The starting design is a helical minibinder, modelled with its first two helices lying against a largely helical surface of the target, Excinuclease ABC subunit B. Every structure and binding effect described here is a computer prediction, not a measurement.

Target: MRQLLLIPLLGLAACGTPYERCNRDAANLYSKAMRERTEIAKDLARGFTYETGFETRTSWQLCGAYSGRPHYCWRDHTDTVTRRVPINAEELHRRDADLEAQLPQLRRDAAAGQAECRQRYPAEVEAATPATSTEG

Starting design: DEIEEEFYHLKGMIRSMIRKIRKNPGDKKLRKQGIKVMQLILKHMREYIREFYEEHGKRKLRRIRRMRRVYRRLKRIVKRLVKED

Folding the sequences together gives this model.
């Protein structure tokens, strides 16, 4: 009966309240779209993007000790490396426009899920009145 | 918080773009494209503020107000750059 304890680790933003976690989960697809748009904006601002590659390096490393004497060996390591590659600004703007076209639906879906979160956690809603929309 | 981190990362990008434009005052292409990118980034920053409010609500109102002030200040700076162009 301890299997439920394994699942909380999947949703863990560490210190989020259950209400905050509910809201985040409801907006998951919206958030992913926004993160992709942010990466596009970063690439456009830099004028390049990063791609991950692999490089094998050989180094002289301690690999044991015999009778108190260190023993060294050549060892191969595969490392990840990043490199700068040019962007295609027109393609990035097209992709961003496609994502922007999706946002209204993703926002509606997120809002529907967040409305359910408000029903589930009513004490949190009493504290969460919008700050500005009704001010005189 | 991941939303707040992205918001302040975007602030840093606007500041970096402003510095780049200032370092290259004769580069009209850089200025035009840089303003376009900064306007896009400002749009994203506003959306992150909304997302942060929807996730956390009034519990983090002080942080929300701070983000709004940063956003408004940067928006004004970029708007001024557009007018000078």
């Amino acid at each position: 009966m301890r299997q439920l304890l394994l699942i909380p680790l999947l949703g863990l933003a560490a210190c989020g309240t259950p209400y905050e976690r509910c809201n985040r989960d409801a907006a998951n697809l919206y958030s992913k779209a926004m993160r992709e748009r942010t990466e596009i904006a970063k690439d456009l601002a830099r004028g390049f993007t990063y791609e991950t590659g692999f490089e094998t390096r050989t180094s002289w490393q301690l690999c044991g000790a015999y009778s108190g004497r260190p023993h060294y060996c050549w060892r191969d390591h595969t490392d990840t490396v990043t490199r700068r590659v040019p962007i295609n600004a027109e393609e990035l703007h097209r992709r961003d426009a496609d994502l922007e076209a999706q946002l209204p639906q993703l926002r509606r879906d997120a809002a529907a899920g967040q409305a359910e979160c408000r029903q589930r956690y009513p004490a949190e809603v009493e504290a969460a009145t919008p700050a500005t929309s009704t001010e005189g | 918080d991941e939303i707040e981190e992205e918001f302040y990362h975007l602030k840093g990008m606007i500041r970096s773009m402003i510095r780049k434009i200032r370092k290259n005052p004769g580069d009209k292409k850089l200025r035009k494209q840089g303003i376009k990118v900064m306007q896009l980034i400002l749009k994203h920053m506003r959306e992150y503020i909304r997302e942060f409010y929807e996730e956390h609500g009034k519990r983090k109102l002080r942080r929300i107000r701070r983000m709004r002030r940063v956003y408004r200040r940067l928006k004004r700076i970029v708007k001024r750059l557009v007018k000078e162009d």

The binder's first helix runs past the target's Arg35, Thr38, Lys42 and Ala45. Its second helix stretches from the target's Leu44, across Met34 and Tyr30, to Arg24, Asn23 and Glu20. Each candidate changes the binder and is compared with the working design, the best one so far.

## Candidate 1

Q: Should I worry about Glu55Asp, or welcome it?

A: Worry: predicted binding falls sharply. Late in the second helix, Glu55 forms a salt bridge with the target's Arg24, while its backbone hydrogen bonds to the target's Asn23. Aspartate keeps the charge but may be too short for that bridge, and the binder no longer docks convincingly.

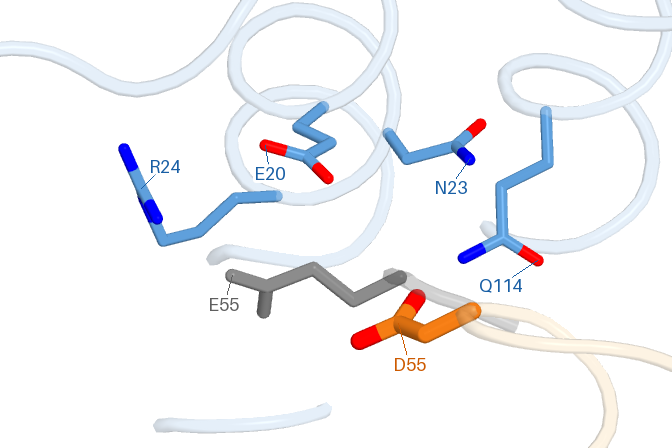
Glu55Asp near the target's Asn23 and Arg24, with the old side chain gray, the new one orange and target residues blue. Throughout, dashed lines are the polar contacts of just the one model drawn; the text follows the consensus of the predictions, so the two can differ.

## Candidate 2

Q: Can you say whether Ile3Met raises binding?

A: It doesn't; predicted binding is far lower. Ile3, early in the first helix, has no lasting contact with the target, yet methionine here leaves the binder's placement uncertain. The contacts do not explain this.

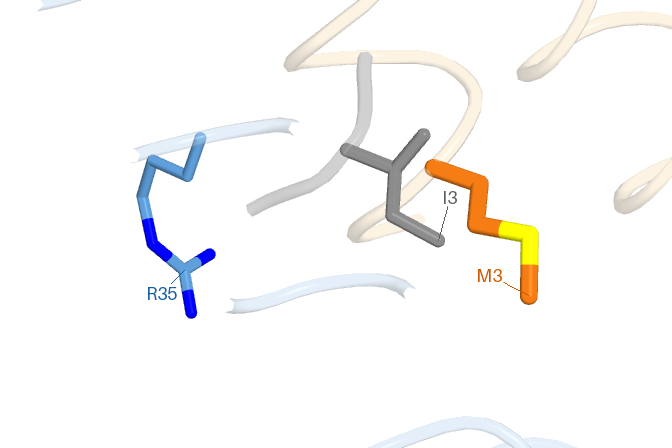
Ile3Met with the target's Arg35.

## Candidate 3

Q: True or false: Glu6Asp, Glu54Lys and Glu55Asp together strengthen binding?

A: False; modelled binding is much weaker, with no reliable docking. The changes shorten first-helix Glu6, which pairs with the target's Lys42, and reverse the charge of Glu54, whose backbone bonds to the target's Asn23. Glu55Asp is costly alone, so the other two cannot be judged.

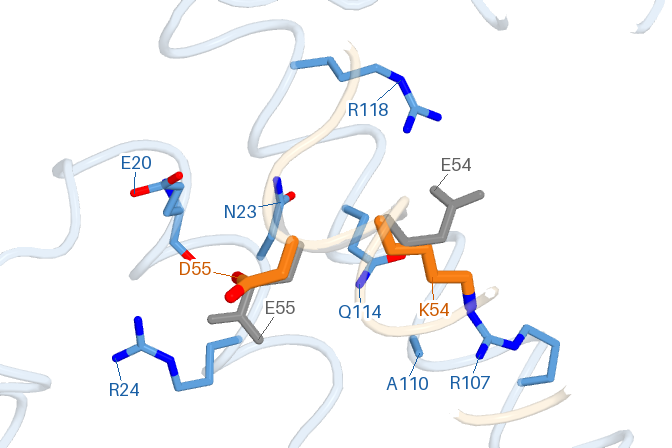
Glu55Asp and Glu54Lys overlaid on the earlier pose, near the target's Asn23, Arg24 and Arg107.

## Candidate 4

Q: How do Tyr48Lys, Arg50Phe and Arg59Gln alter recognition of the target?

A: Predicted recognition worsens greatly, and no clear arrangement emerges. In the second helix, Tyr48 rests on the target's Met34 and hydrogen bonds to its Thr38, while Arg50 lies against the like-charged target Arg107. Loop residue Arg59 only grazes the target. Losing tyrosine's ring and hydroxyl is a plausible cause, though not an isolated one.

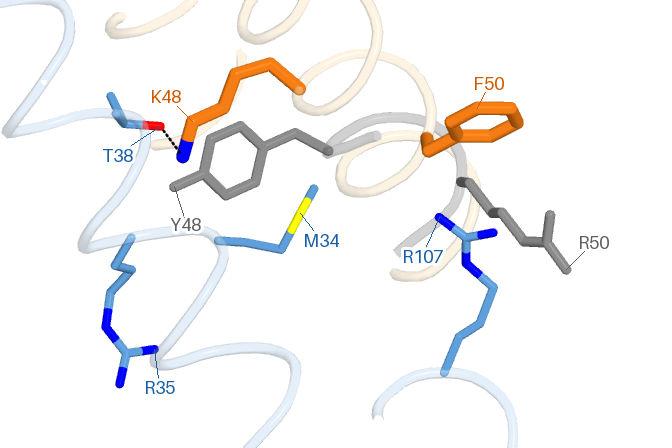
Tyr48Lys and Arg50Phe with the target's Met34, Thr38 and Arg107.

## Candidate 5

Q: Could you help me understand the effect of Glu47Val on recognition?

A: Recognition suffers badly in the prediction. Valine keeps this second-helix position's contact with the target's Met34. Elsewhere, binder Glu6 and Leu40 gain contacts with target Thr38 and Ala41, but binder Glu2 loses its salt bridge to target Arg35. A greasy side chain apparently cannot replace the acid here.

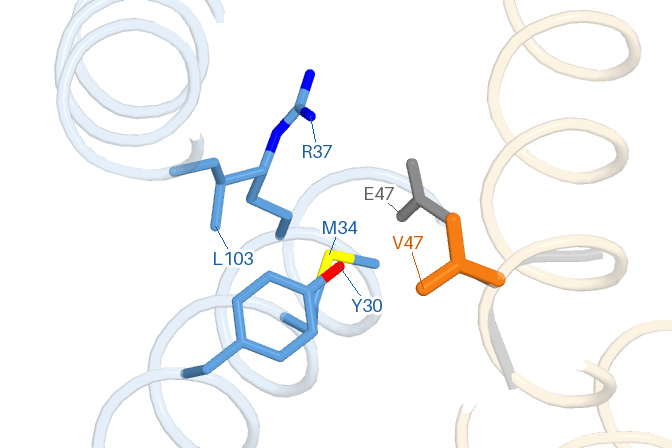
Glu47Val with the target's Tyr30, Met34 and Leu103.

## Candidate 6

Q: Is Glu47Lys a cause for concern or for hope?

A: Concern: binding is predicted to worsen greatly. Lysine has the length to lie along the target's Met34 as glutamate does, yet the binder finds no dependable position. Its positive charge may be unwelcome near the target's arginines.

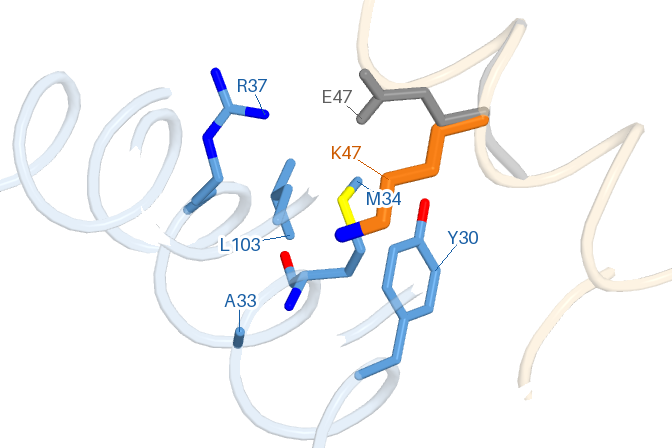
Glu47Lys overlaid on the earlier pose, near the target's Tyr30, Met34 and Arg37.

## Candidate 7

Q: Do Leu10Tyr, Lys36Asn and Arg59Lys raise binding?

A: They don't; computed binding drops steeply and docking becomes uncertain. First-helix Leu10 sits against the target's Thr38, whereas second-helix Lys36 only brushes the target's His93 and Arg59 is peripheral. Tyrosine may crowd the interface, but the effects cannot be separated.

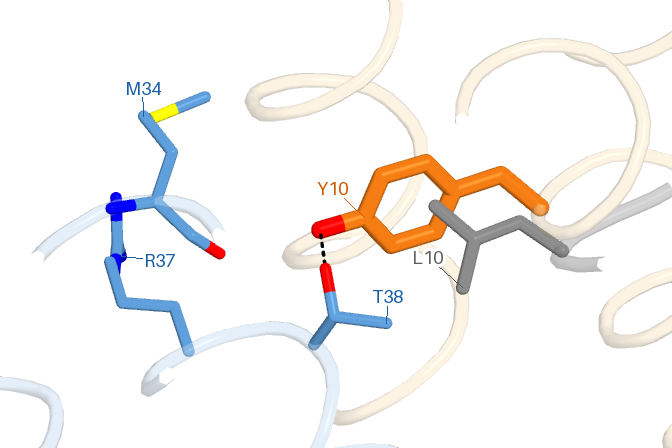
Leu10Tyr with the target's Met34, Arg37 and Thr38.

## Candidate 8

Q: True or false: Gln33His, His44Asp and Ile64Tyr together strengthen binding?

A: True; predicted binding improves, and this becomes the working design. In the second helix, His33 hydrogen bonds to the backbone of the target's Leu44, where glutamine had no steady contact. Asp44 keeps histidine's contacts with the target's Met34 and Arg37 and adds a salt bridge to that arginine, although the target's acidic Asp96 is close. Position 64, in the third helix, has no steady target contact before or after.

Binder Leu40 and Glu47 gain contacts with target Ala41 and Leu103, while binder Leu10 leaves target Thr38. The new polar bonds plausibly help, but no single change can take the credit.

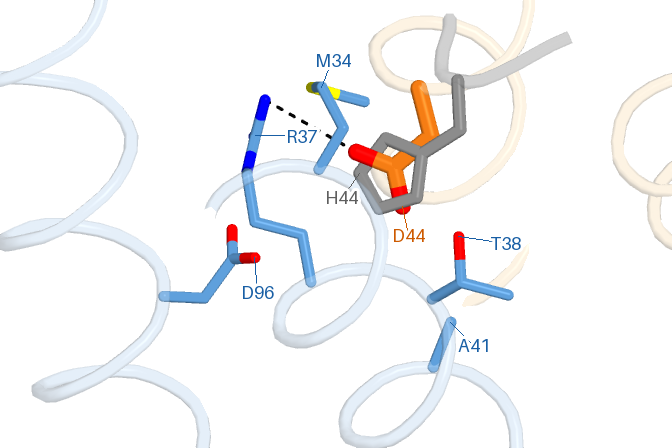
His44Asp with the target's Met34, Arg37 and Asp96.

## Candidate 9

Q: How does His33Asn alter the way the binder recognises the target?

A: Modelled recognition is far worse, with no settled placement. Asparagine can also form hydrogen bonds, but it probably lacks the reach or geometry that lets histidine meet the backbone of the target's Leu44.

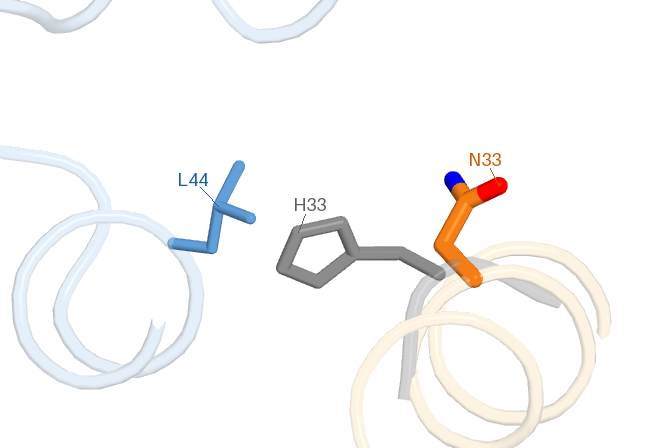
His33Asn overlaid on the earlier pose, beside the target's Leu44.

## Candidate 10

Q: I wonder what Lys20Tyr, Lys36Glu and Glu47Arg do to recognition?

A: It is predicted to suffer severely, and docking is unresolved. First-helix Lys20 only skims the target's Ala45, and Lys36 rests on its His93. In the working design, Glu47 hydrogen bonds to the target's Tyr30 and forms a salt bridge with its Arg107. Arginine would turn that attraction into repulsion, though the other changes may contribute.

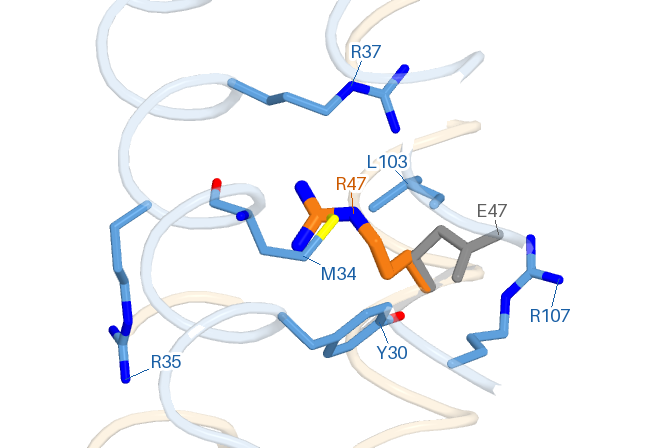
Glu47Arg overlaid on the earlier pose, near the target's Tyr30, Met34 and Arg107.

## Candidate 11

Q: Should Glu6Asp, Val37Phe and Lys58Val worry me or please me?

A: They should worry you: expected binding is far weaker, without a trustworthy docked structure. Glu6 and loop residue Lys58 make only glancing contact now, but second-helix Val37 nestles against the target's Leu44 and Ala45. Phenylalanine may be too bulky there, although it is not tried alone.

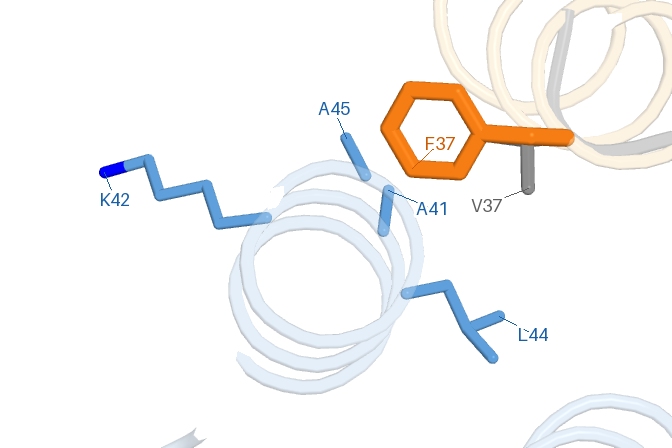
Val37Phe overlaid on the earlier pose, near the target's Ala41, Leu44 and Ala45.

## Candidate 12

Q: Can you say whether Val37Ile raises binding?

A: It does in the prediction, and Ile37 joins the working design. Isoleucine touches the same target residues, Leu44 and Ala45, keeping valine's branched shape while adding a carbon. That probably fills this nonpolar patch more snugly. Farther along, binder Glu54 regains the backbone hydrogen bond to the target's Asn23 seen at the start.

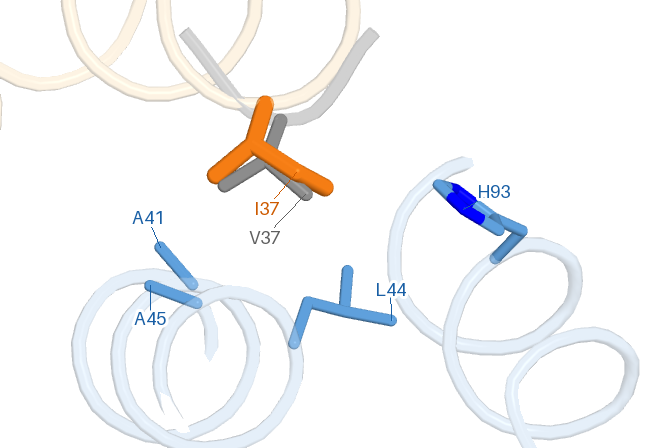
Val37Ile with the target's Ala41, Leu44 and Ala45.

## Candidate 13

Q: True or false: Glu51Gln strengthens binding to the target?

A: False; predicted binding is essentially unchanged, so the working design keeps Glu51. At this second-helix position, glutamine still lies against the target's Tyr30 and hydrogen bonds to its Ser31. Length and hydrogen bonding seem to matter more here than charge.

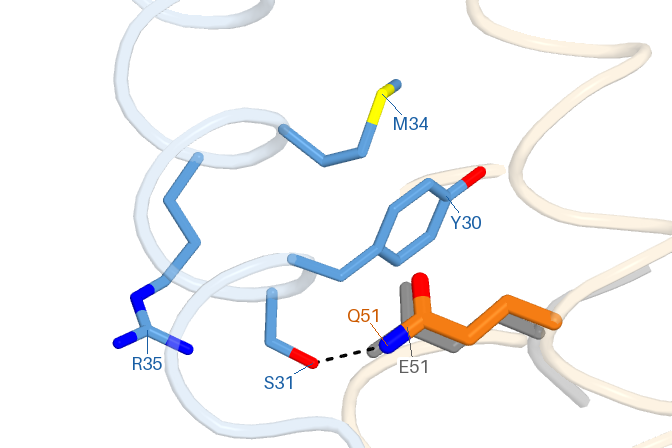
Glu51Gln with the target's Tyr30 and Ser31.

## Candidate 14

Q: How do Met13Glu, Asp44Trp and Glu54Ser alter recognition?

A: Computed recognition deteriorates sharply, and the binder has no clear seat. Glutamate puts a charge where first-helix Met13 covers the target's Ala41 and Lys42. Bulky tryptophan cannot keep Asp44's salt bridge to the target's Arg37. Serine could in principle retain Glu54's backbone bond, but the blame cannot be divided.

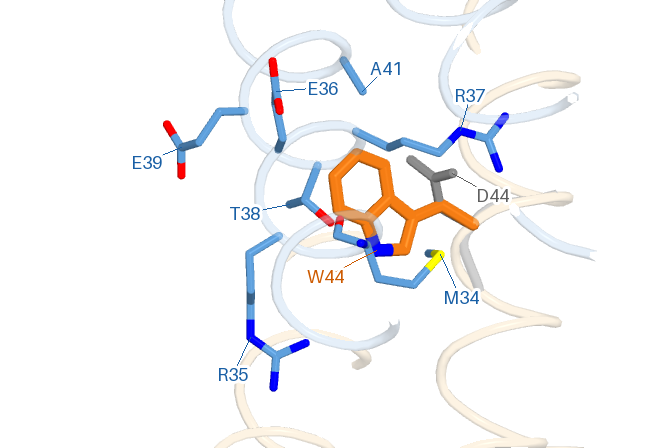
Asp44Trp overlaid on the earlier pose, near the target's Met34, Arg37 and Thr38.

## Candidate 15

Q: Could you walk me through the effect of Asp44Glu on recognition?

A: Recognition suffers greatly in the model. Glutamate still touches the target's Met34 and gains a hydrogen bond to its Thr38, but loses the salt bridge to its Arg37 while staying near its Asp96. Binder Glu2, Glu47 and Tyr48 also lose interactions with target Arg35, Leu103 and the Met34 backbone, respectively. The extra length seems to misplace the charge and disturb the wider fit.

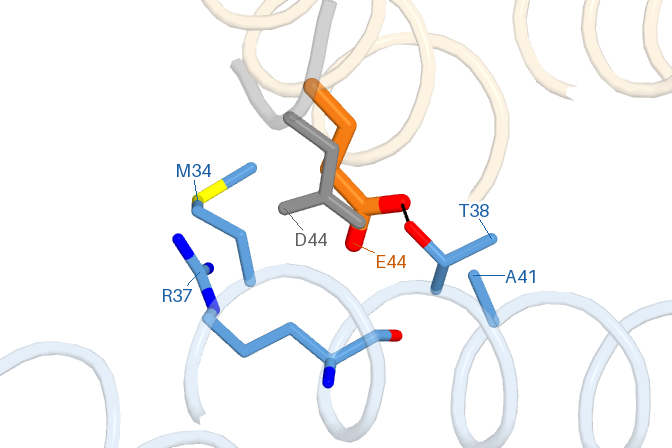
Asp44Glu with the target's Met34, Arg37 and Thr38.

## Candidate 16

Q: Are Lys36Val, Glu54Ala and His56Tyr reason for worry or optimism?

A: Worry, as predicted binding is much poorer. Valine hardly reaches the target's His93, where lysine rested. At the end of the second helix, tyrosine loses His56's hydrogen bond to the target's Glu20, and binder positions 54 and 55 lose their backbone bonds to the target's Asn23. This end appears to loosen, though no one change is isolated.

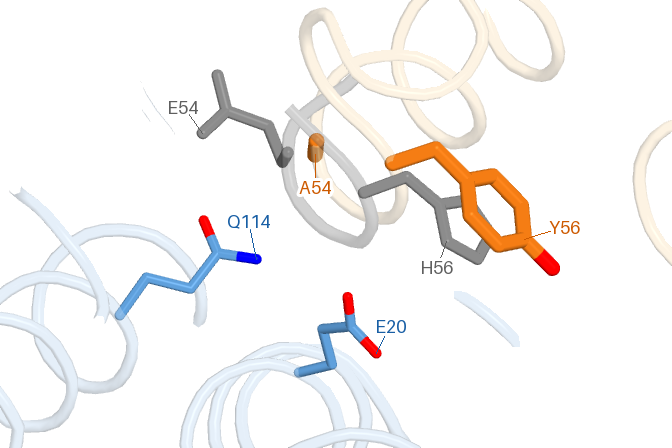
Glu54Ala and His56Tyr with the target's Glu20 and Gln114.

## Candidate 17

Q: Do Glu6Ala, Met13Leu and Tyr48Trp raise binding?

A: They don't; modelled binding is far lower, with no credible placement. Alanine trims Glu6, now against the target's Arg35, and leucine reshapes the contact with its Ala41 and Lys42. Tryptophan lacks the hydroxyl of Tyr48, which hydrogen bonds to the target's Thr38 and Met34 backbone. Any of these could contribute.

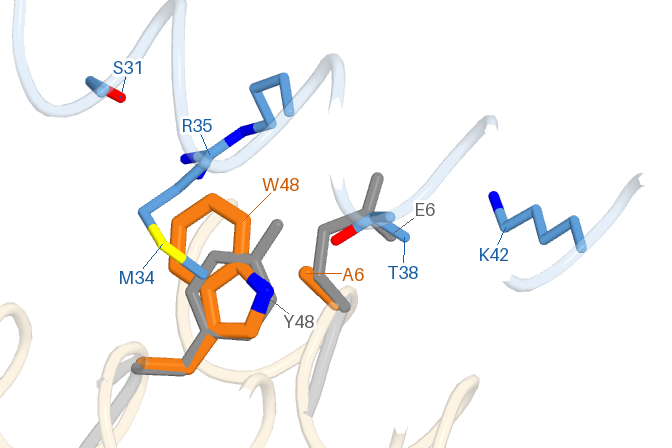
Tyr48Trp and Glu6Ala overlaid on the earlier pose, near the target's Met34, Arg35 and Thr38.

## Candidate 18

Q: True or false: Met13Leu, Glu47Phe and Arg59Gln together strengthen binding?

A: False; predicted binding gets much weaker. Phenylalanine retains the target's Met34 but gives up its Tyr30, Leu103 and Arg107. Leucine loses the target's Ala41, and glutamine loses the salt bridge Arg59 now makes with the target's Glu20. Binder His33 also loses its hydrogen bond, and Glu2 its salt bridge. The result fits a need for an acid at position 47 without isolating it.

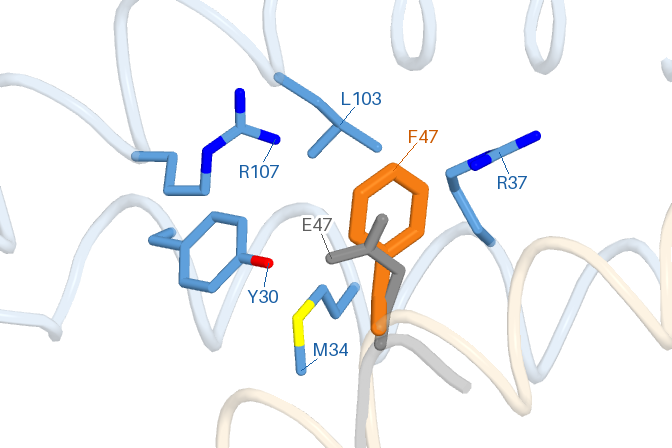
Glu47Phe with the target's Tyr30, Met34, Leu103 and Arg107.

## The resulting design

The best design is candidate 12, which carries Gln33His, Val37Ile, His44Asp and Ile64Tyr. It is predicted to bind far better than the start, and its interface is modelled with confidence.

Final design: DEIEEEFYHLKGMIRSMIRKIRKNPGDKKLRKHGIKIMQLILKDMREYIREFYEEHGKRKLRRYRRMRRVYRRLKRIVKRLVKED

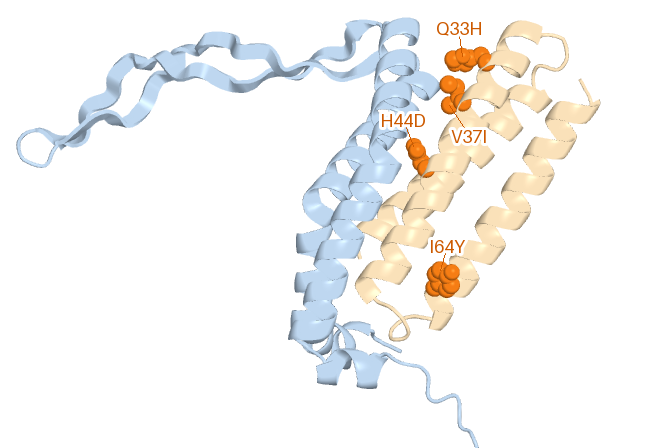
The whole final complex, with the target pale blue, the binder pale orange and side chains that differ from the start as orange spheres.

## What this target wants

The predictions favor a second helix that places acids of particular lengths beside the target's arginines: binder Asp44 at Arg37, Glu47 at Arg107 and Glu55 at Arg24. They also favor binder His33 reaching the backbone of the target's Leu44, and Ile37 against the target's Leu44 and Ala45. Binder position 51 accepts glutamate or glutamine for its hydrogen bond to the target's Ser31.

Evidence is less direct for the binder's Tyr48, Met13 and His56, which change only in combinations, but their modelled contacts support keeping them.

The predictions argue against positive or greasy side chains at binder position 47, and against assuming that a similar residue will do. Glu55Asp, Asp44Glu and His33Asn each sharply lower predicted binding, as does Ile3Met at a position with no steady target contact.